Changing a nanobody against a zinc-binding dehydrogenase

The target is a zinc-binding dehydrogenase from Bacillales, and the sequence used here may be just one domain of it. The site runs along a strand and the loop that follows, with nonpolar side chains in the middle and charged ones around the rim.

Target sequence: FTAALSIFELEKYGMNIKSQPEILVSGATGGVGSVAIQILRKIGYENITAIVRKEKQIEIAKELGAKQVIIIEDDNKPLKKGIFDYFLDTVGNNV

Starting nanobody sequence: QVQLQESGGGLVQAGGSLRLSCAASGNISINELMGWYRQAPGKEREFVAAIFPSGRTTYADSVKGRFTISRDNAKNTVYLQMNSLKPEDTAVYYCASIVNGYWGQGTQVTVSS

Backbone model:
């Protein structure tokens, strides 16, 4: 699992910068998640929402390039199917 | 204190319309990711609609084409226009600041057949 490979797979299946989709990234301050946000920003995706676990991580995620940051305090997951166009799940190496 | 206040609920016949309002006060800016959820008796709270800072909107399949989420930044208010209401839409509707994790107290919508 790498951030670049996961982004490539999303782009293979339809994600593209022209549509500027709403992209959700879990584990945004972890090793994989932080790299993923930076790659997405370098490609040109602007609408990146980061999931972090601690309030301290909000500023870090924004500095990486996230437009919005959601704090998740337990196992409640973001509503990716009902809210966001794409979800890059970097927690538990599921992506 | 941060507050979200829903209003506009009530009793309406099937096929009718209602517009819900969610007024934000205190520190909440509605120019963040905002949403509407609903909870029918004995069921879990479910997603209804969301509006992003970009203006992009997303809807649950069950309400797509019938409900419209919008906002008025001057009034710091988010709206849910509900058309073609069905008895299945009966629920308490909650406004949420999704980014900040805040919920309103809810407004009852009852759709009679």
């Amino acid at each position: 699992f790498t951030a670049a490979l996961s982004i490539f797979e999303l782009e293979k299946y339809g994600m593209n910068i022209k549509s500027q989709p709403e992209i959700l990234v879990s584990g945004a301050t972890g090793g994989v998640g932080s790299v993923a946000i930076q790659i997405l920003r370098k490609i040109g995706y602007e609408n990146i929402t980061a999931i972090v676990r601690k309030e301290k991580q909000i500023e870090i995620a924004k500095e990486l390039g996230a437009k919005q940051v959601i704090i998740i305090e337990d196992d409640n997951k973001p509503l990716k199917k009902g809210i966001f166009d794409y979800f890059l799940d970097t927690v538990g190496n599921n992506v | 204190q941060v507050q979200l206040q829903e209003s506009g609920g009530g009793l309406v016949q099937a096929g009718g319309s209602l517009r819900l309002s969610c007024a934000a006060s205190g520190n909440i800016s509605i120019n963040e990711l905002m949403g509407w959820y609903r909870q029918a008796p004995g069921k879990e709270r479910e997603f209804v609609a969301a509006i992003f800072p970009s203006g992009r909107t997303t809807y649950a399949d069950s309400v797509k084409g019938r409900f419209t989420i919008s906002r008025d930044n001057a009034k710091n208010t988010v709206y849910l226009q509900m058309n073609s209401l069905k008895p299945e839409d009966t629920a308490v509707y909650y406004c949420a600041s999704i980014v900040n994790g805040y919920w309103g107290q809810g407004t009852q919508v009852t759709v009679s057949s």

Numbering is sequential along each chain rather than by an antibody scheme. All structures and effects here come from a structure prediction model, and real binding may differ.

At the start, the binder's L33 in CDR1 rests on target F84, while F47 in the framework and A50, F52 and T58 in CDR2 surround target I83. Each trial is made on the best design so far and compared with it.

The first trial, S54->P/I98->P/V99->T, is predicted to diminish binding. In CDR2, S54 had hydrogen bonded to target E22. In CDR3, I98 had grazed target I70 and I83, and V99 had leaned on Q68. The model cannot place the variant reliably. Proline restricts the backbone and removes its amide hydrogen, which may disturb both loops, but no single change can be blamed.

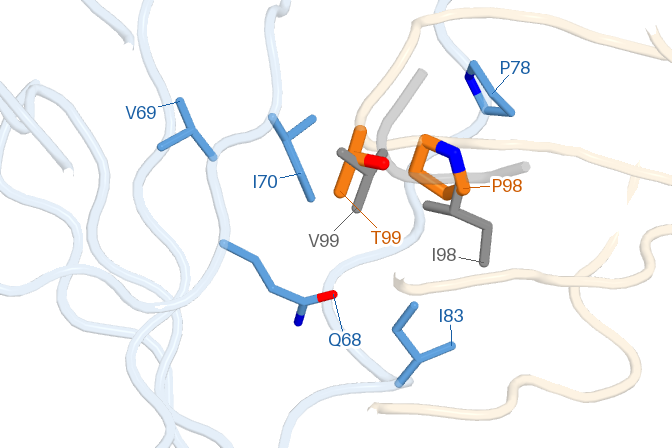
V99->T and I98->P near target Q68, I70 and I83, with old side chains gray, new ones orange and target residues blue. Dashes in these pictures mark polar contacts in a single prediction; the text goes by what most predictions agree on, which may be fewer bonds.

L33->V/A50->Y/Y59->H is also predicted to diminish binding, and leaves the binder's position uncertain. Besides covering target F84, L33 had a backbone hydrogen bond to Q68. Valine may fall short of F84, and tyrosine may crowd target I83 where the small A50 sat. Y59, in CDR2, had no consistent contact to lose.

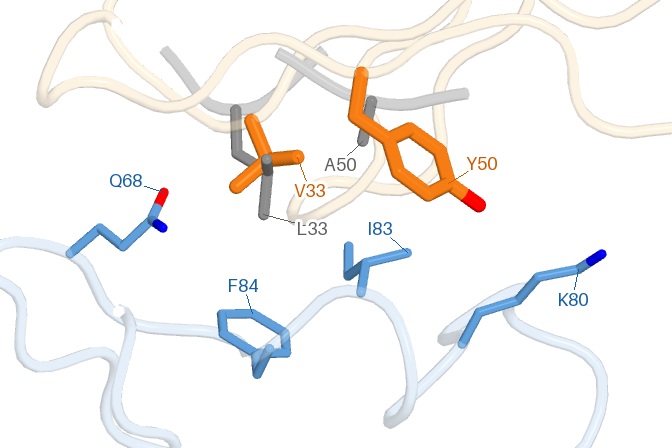
L33->V and A50->Y with target Q68, I83 and F84.

P53->A, in CDR2, is predicted to boost binding. Proline only lay against target Q68, whereas alanine touches K67 as well and makes a backbone hydrogen bond to Q68, plausibly through the amide hydrogen that proline lacks. Elsewhere, binder E32 gains a salt bridge to target K62, I98 gains a backbone hydrogen bond to N76, and V99 moves from Q68 to V69. Binder T58 loses a hydrogen bond to the target's I83 backbone. A53 is carried forward.

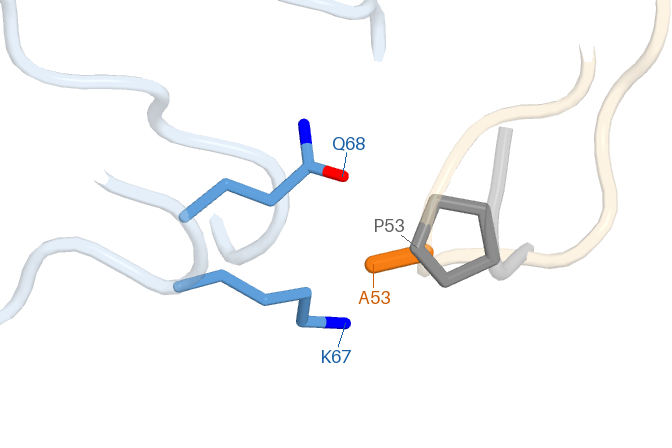
P53->A beside target K67 and Q68.

With E32->D/L33->M/A96->G, predicted binding diminishes sharply and no reliable complex emerges. Aspartate in CDR1 may be too short for the salt bridge to target K62. Methionine is more flexible than the leucine lying on target I83 and F84, and glycine removes the methyl group that CDR3's A96 set against P78. Any of these could contribute.

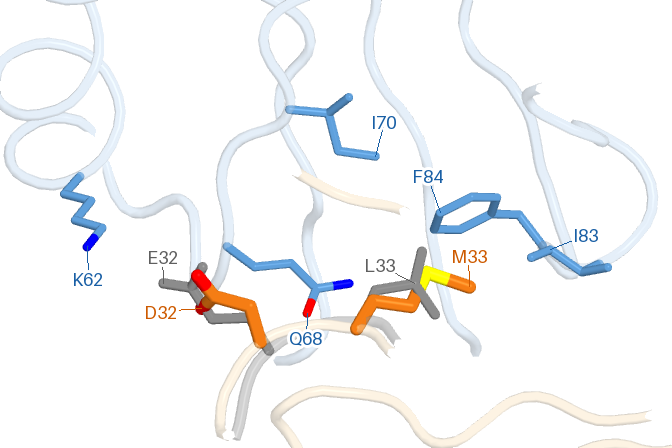
L33->M and E32->D with target K62, Q68, I83 and F84.

I98->A is predicted to diminish binding greatly. The isoleucine had nestled against target P78 and L79 while its backbone bonded to N76. Alanine could in principle make the same backbone bond, so the model's failure to settle the binder suggests that the nonpolar bulk is what holds CDR3 on this loop.

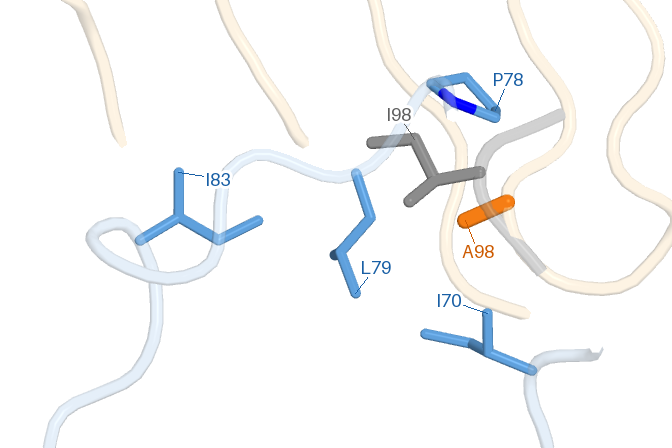
I98->A near target P78 and L79.

V99->T leaves predicted binding about the same and is not kept. Threonine gives up valine's contacts with target V69 and I70, and the salt bridge from binder E32 to target K62 disappears, but the backbone-to-backbone hydrogen bond with target I71 survives. That bond may matter more than the side chain here. The result also casts suspicion on the prolines in the first trial.

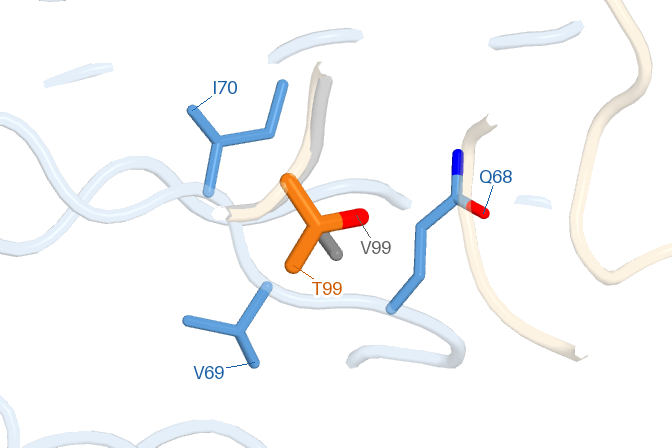
V99->T alongside target Q68, V69 and I70.

N100->R makes no appreciable difference to predicted binding either, and is set aside. The asparagine in CDR3 only brushed target N76, and the arginine only brushes E55 and N76. A positive charge near a glutamate seems to add little while the contact is this loose.

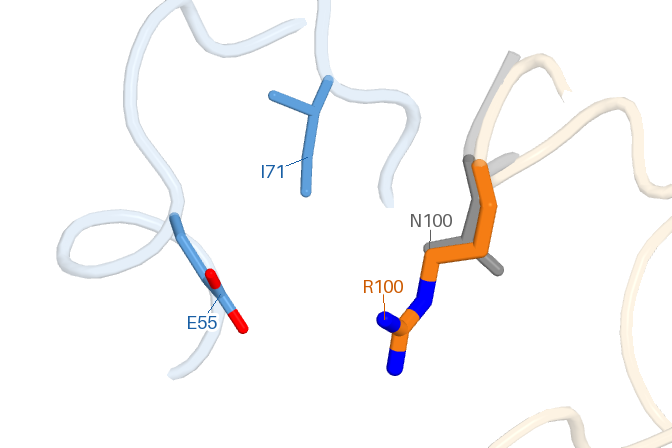
N100->R with target E55 and I71.

For L33->T, the model expects binding to diminish steeply and finds no dependable arrangement. Threonine is shorter and more polar than leucine, and branches right next to the backbone. It probably cannot cover target I83 and F84 as leucine does, and the backbone bond to Q68 may depend on that fit.

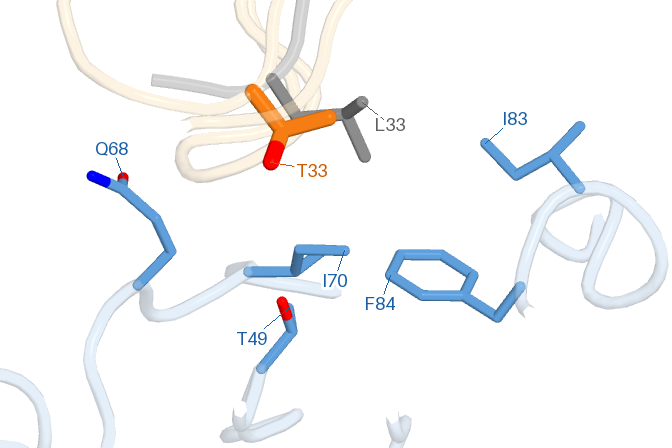
L33->T with target Q68, I83 and F84.

R56->K/T58->R/N100->R is predicted to boost binding. In CDR2, R56 had formed a salt bridge with target D85, touched E22 and hydrogen bonded to the backbone of Q20. Lysine keeps the E22 and Q20 contacts and also reaches the backbone of S19. R58 takes over the D85 salt bridge, still lies against target I83 as threonine did, and adds a hydrogen bond to its backbone. Arginine suits such a spot, with a carbon stem for packing and a charged tip for the acid.

R100 only skims target E55 and I71. Since it did little alone, the CDR2 pair is the likelier source of the gain, though their shares cannot be separated. All three changes are carried forward.

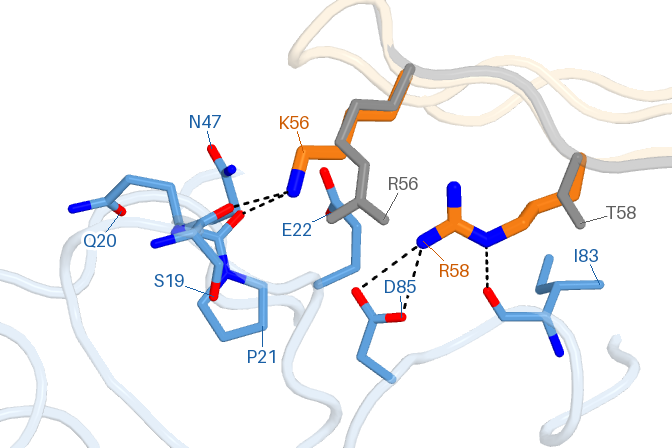
R56->K and T58->R among target S19, Q20, E22, I83 and D85.

S54->G is predicted to diminish binding. Without the serine hydroxyl, the hydrogen bond to target E22 is gone and glycine makes no lasting contact. Its neighbors loosen too: binder A53 leaves target K67, and K56 loses its bond to S19. The serine appears to steady this whole turn of CDR2.

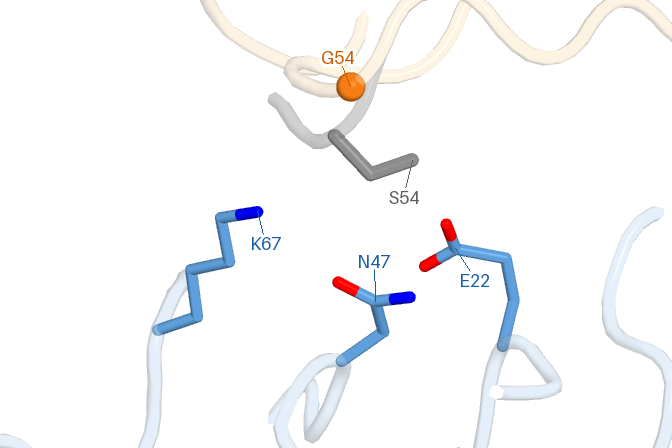
S54->G near target E22 and K67.

Predicted binding also diminishes with A53->H. Histidine still touches target K67 and Q68, but the backbone hydrogen bond to Q68 is lost, as is the one between binder V99 and target I71. Histidine has an amide hydrogen to offer, so the likely problem is a ring that holds the binder away from the strand.

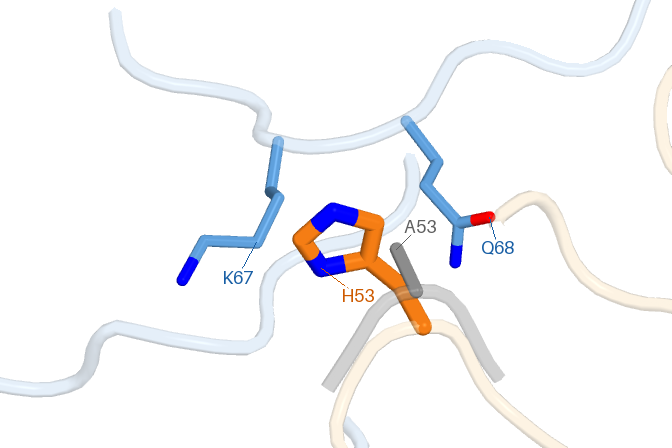
A53->H against target K67 and Q68.

L33->N is predicted to diminish binding severely, with no trustworthy placement of the binder. Asparagine is close to leucine in shape, but it presents a polar amide to target I83 and F84. This suggests that the position needs nonpolar character as well as a suitable outline.

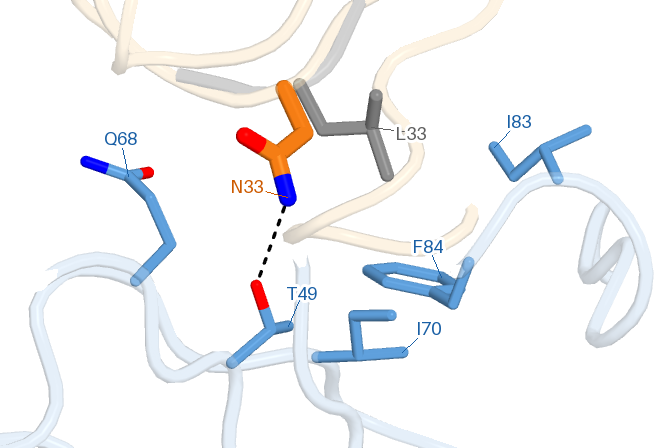
L33->N with target Q68, I83 and F84.

G101->R, in CDR3, is predicted to diminish binding. Glycine lay lightly against target N76 and P78, and arginine makes only glancing contact with I71 and K77. The clearer losses are elsewhere: the framework's Y37 no longer touches target P78 or bonds to its backbone, and binder A96 also leaves P78. A long side chain here may push the target loop away.

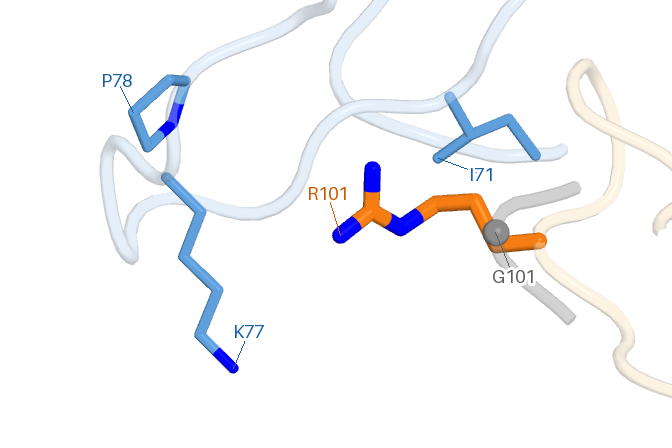
G101->R near target I71, K77 and P78.

A large drop is predicted for L33->P, which diminishes binding and shifts the binder on the target. Proline still touches target F84 but loses I83 and the backbone hydrogen bond to Q68. Binder N31 now bonds to Q68 instead, E32 meets I70, and Y37 slides from P78 to L79, while A53 leaves K67. These new contacts apparently cannot replace the anchoring that leucine provided.

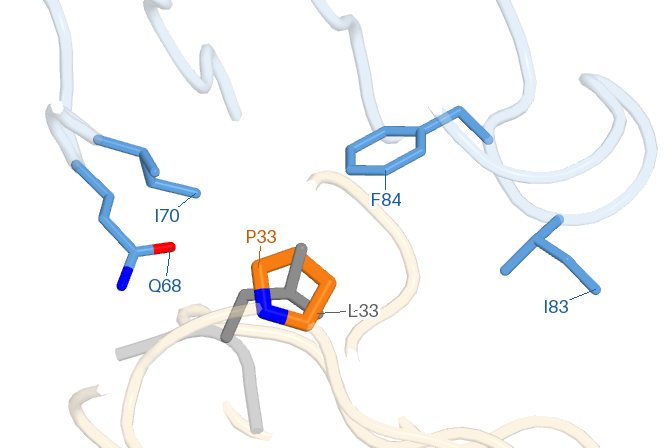
L33->P with target Q68, I70, I83 and F84.

A53->L/R58->Q/R100->G is predicted to diminish binding greatly, and the model cannot settle on a complex. Leucine adds bulk beside target Q68, where histidine already fared poorly. Glutamine has no charge to pair with target D85, and glycine removes a side chain that was hardly engaged. The changes at 53 and 58 are the more plausible causes, though neither is isolated.

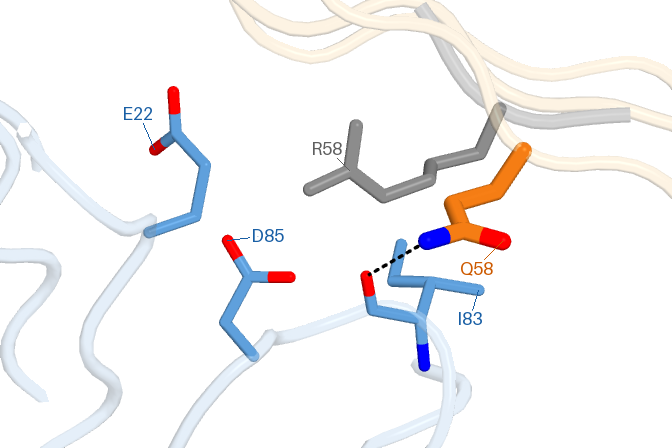
R58->Q with target E22, I83 and D85.

With F52->L/S54->Q/R100->L, binding is again predicted to diminish sharply, leaving no credible placement. The F52 ring had spanned target E22, I83 and F84, a surface that leucine may cover less well. Glutamine may be too long to repeat serine's bond to E22, and position 100 had little contact to give up. The individual effects remain unresolved.

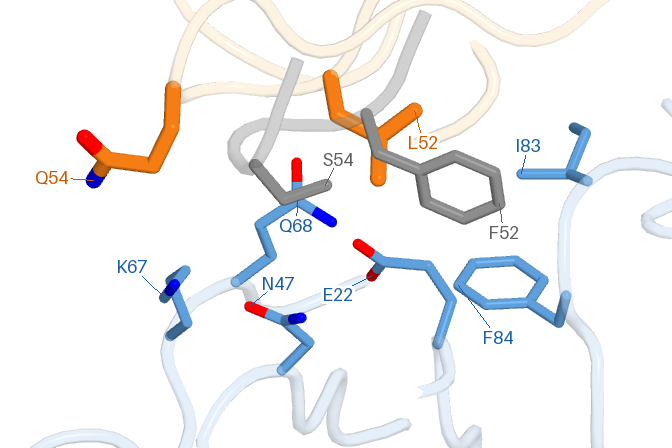
F52->L and S54->Q near target E22, I83 and F84.

A50->K is predicted to diminish binding heavily, with the binder's position left in doubt. Alanine only just touched target I83, so lost contact explains little. More likely there is no room for a long, charged side chain beside this nonpolar patch, which would also fit the earlier trial containing tyrosine here.

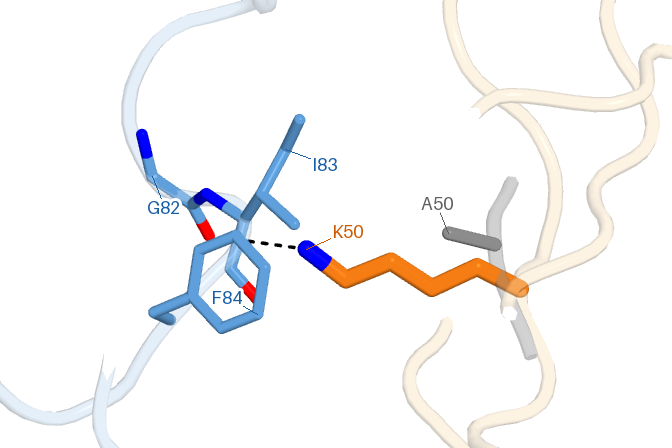
A50->K beside target I83 and F84.

E32->Y is predicted to boost binding. Glutamate's salt bridge to target K62 becomes a hydrogen bond from tyrosine, which also lies against Q68. An exposed salt bridge is often worth little because water competes for both charges, so keeping a polar link while adding a ring's packing surface may be the better trade. Y32 is kept.

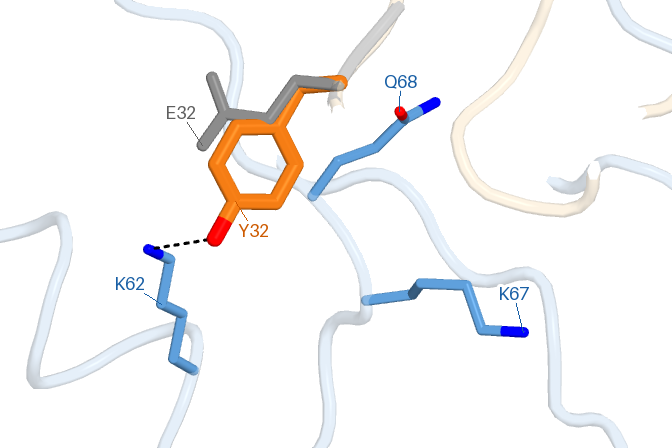
E32->Y with target K62, K67 and Q68.

The best design overall carries E32->Y/P53->A/R56->K/T58->R/N100->R. It is predicted to bind far better than the starting nanobody, although confidence in the modelled interface is only moderate. In this complex, binder R100 forms a salt bridge with target E55.

Final nanobody sequence: QVQLQESGGGLVQAGGSLRLSCAASGNISINYLMGWYRQAPGKEREFVAAIFASGKTRYADSVKGRFTISRDNAKNTVYLQMNSLKPEDTAVYYCASIVRGYWGQGTQVTVSS

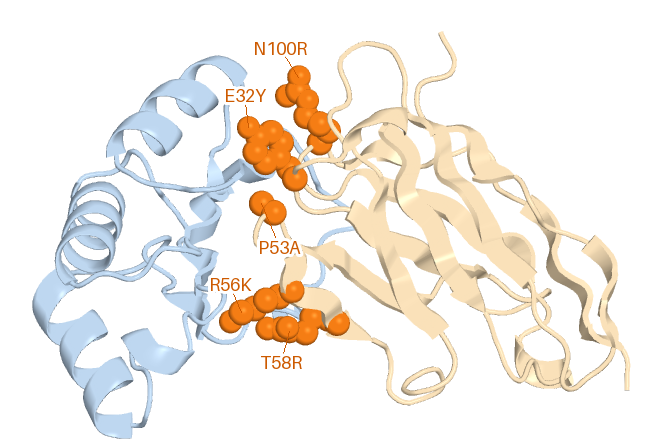
The whole final complex, with the target pale blue, the binder pale orange and side chains that differ from the start as orange spheres.

The predictions favor a binder that covers two nonpolar areas of this target. Target I83 and F84 take leucine at binder position 33, accompanied by F47 and F52. The target's P78 and L79 take a bulky nonpolar side chain at 98, with Y37, A96 and W103 also meeting that loop. Backbone hydrogen bonds from binder positions 33, 53 and 99 tie these areas to the target strand at Q68 and I71.

Around the rim, the model prefers tyrosine at 32 for target K62 and Q68, serine at 54 for E22, and the pairing of lysine at 56 with arginine at 58 for the S19–Q20 backbone and D85. Positions 99 and 100 tolerated the single changes tried. The predictions argue against polar residues or proline at 33, trimming 98, removing the hydroxyl at 54, restoring proline at 53, and putting large side chains at 50, 53 or 101.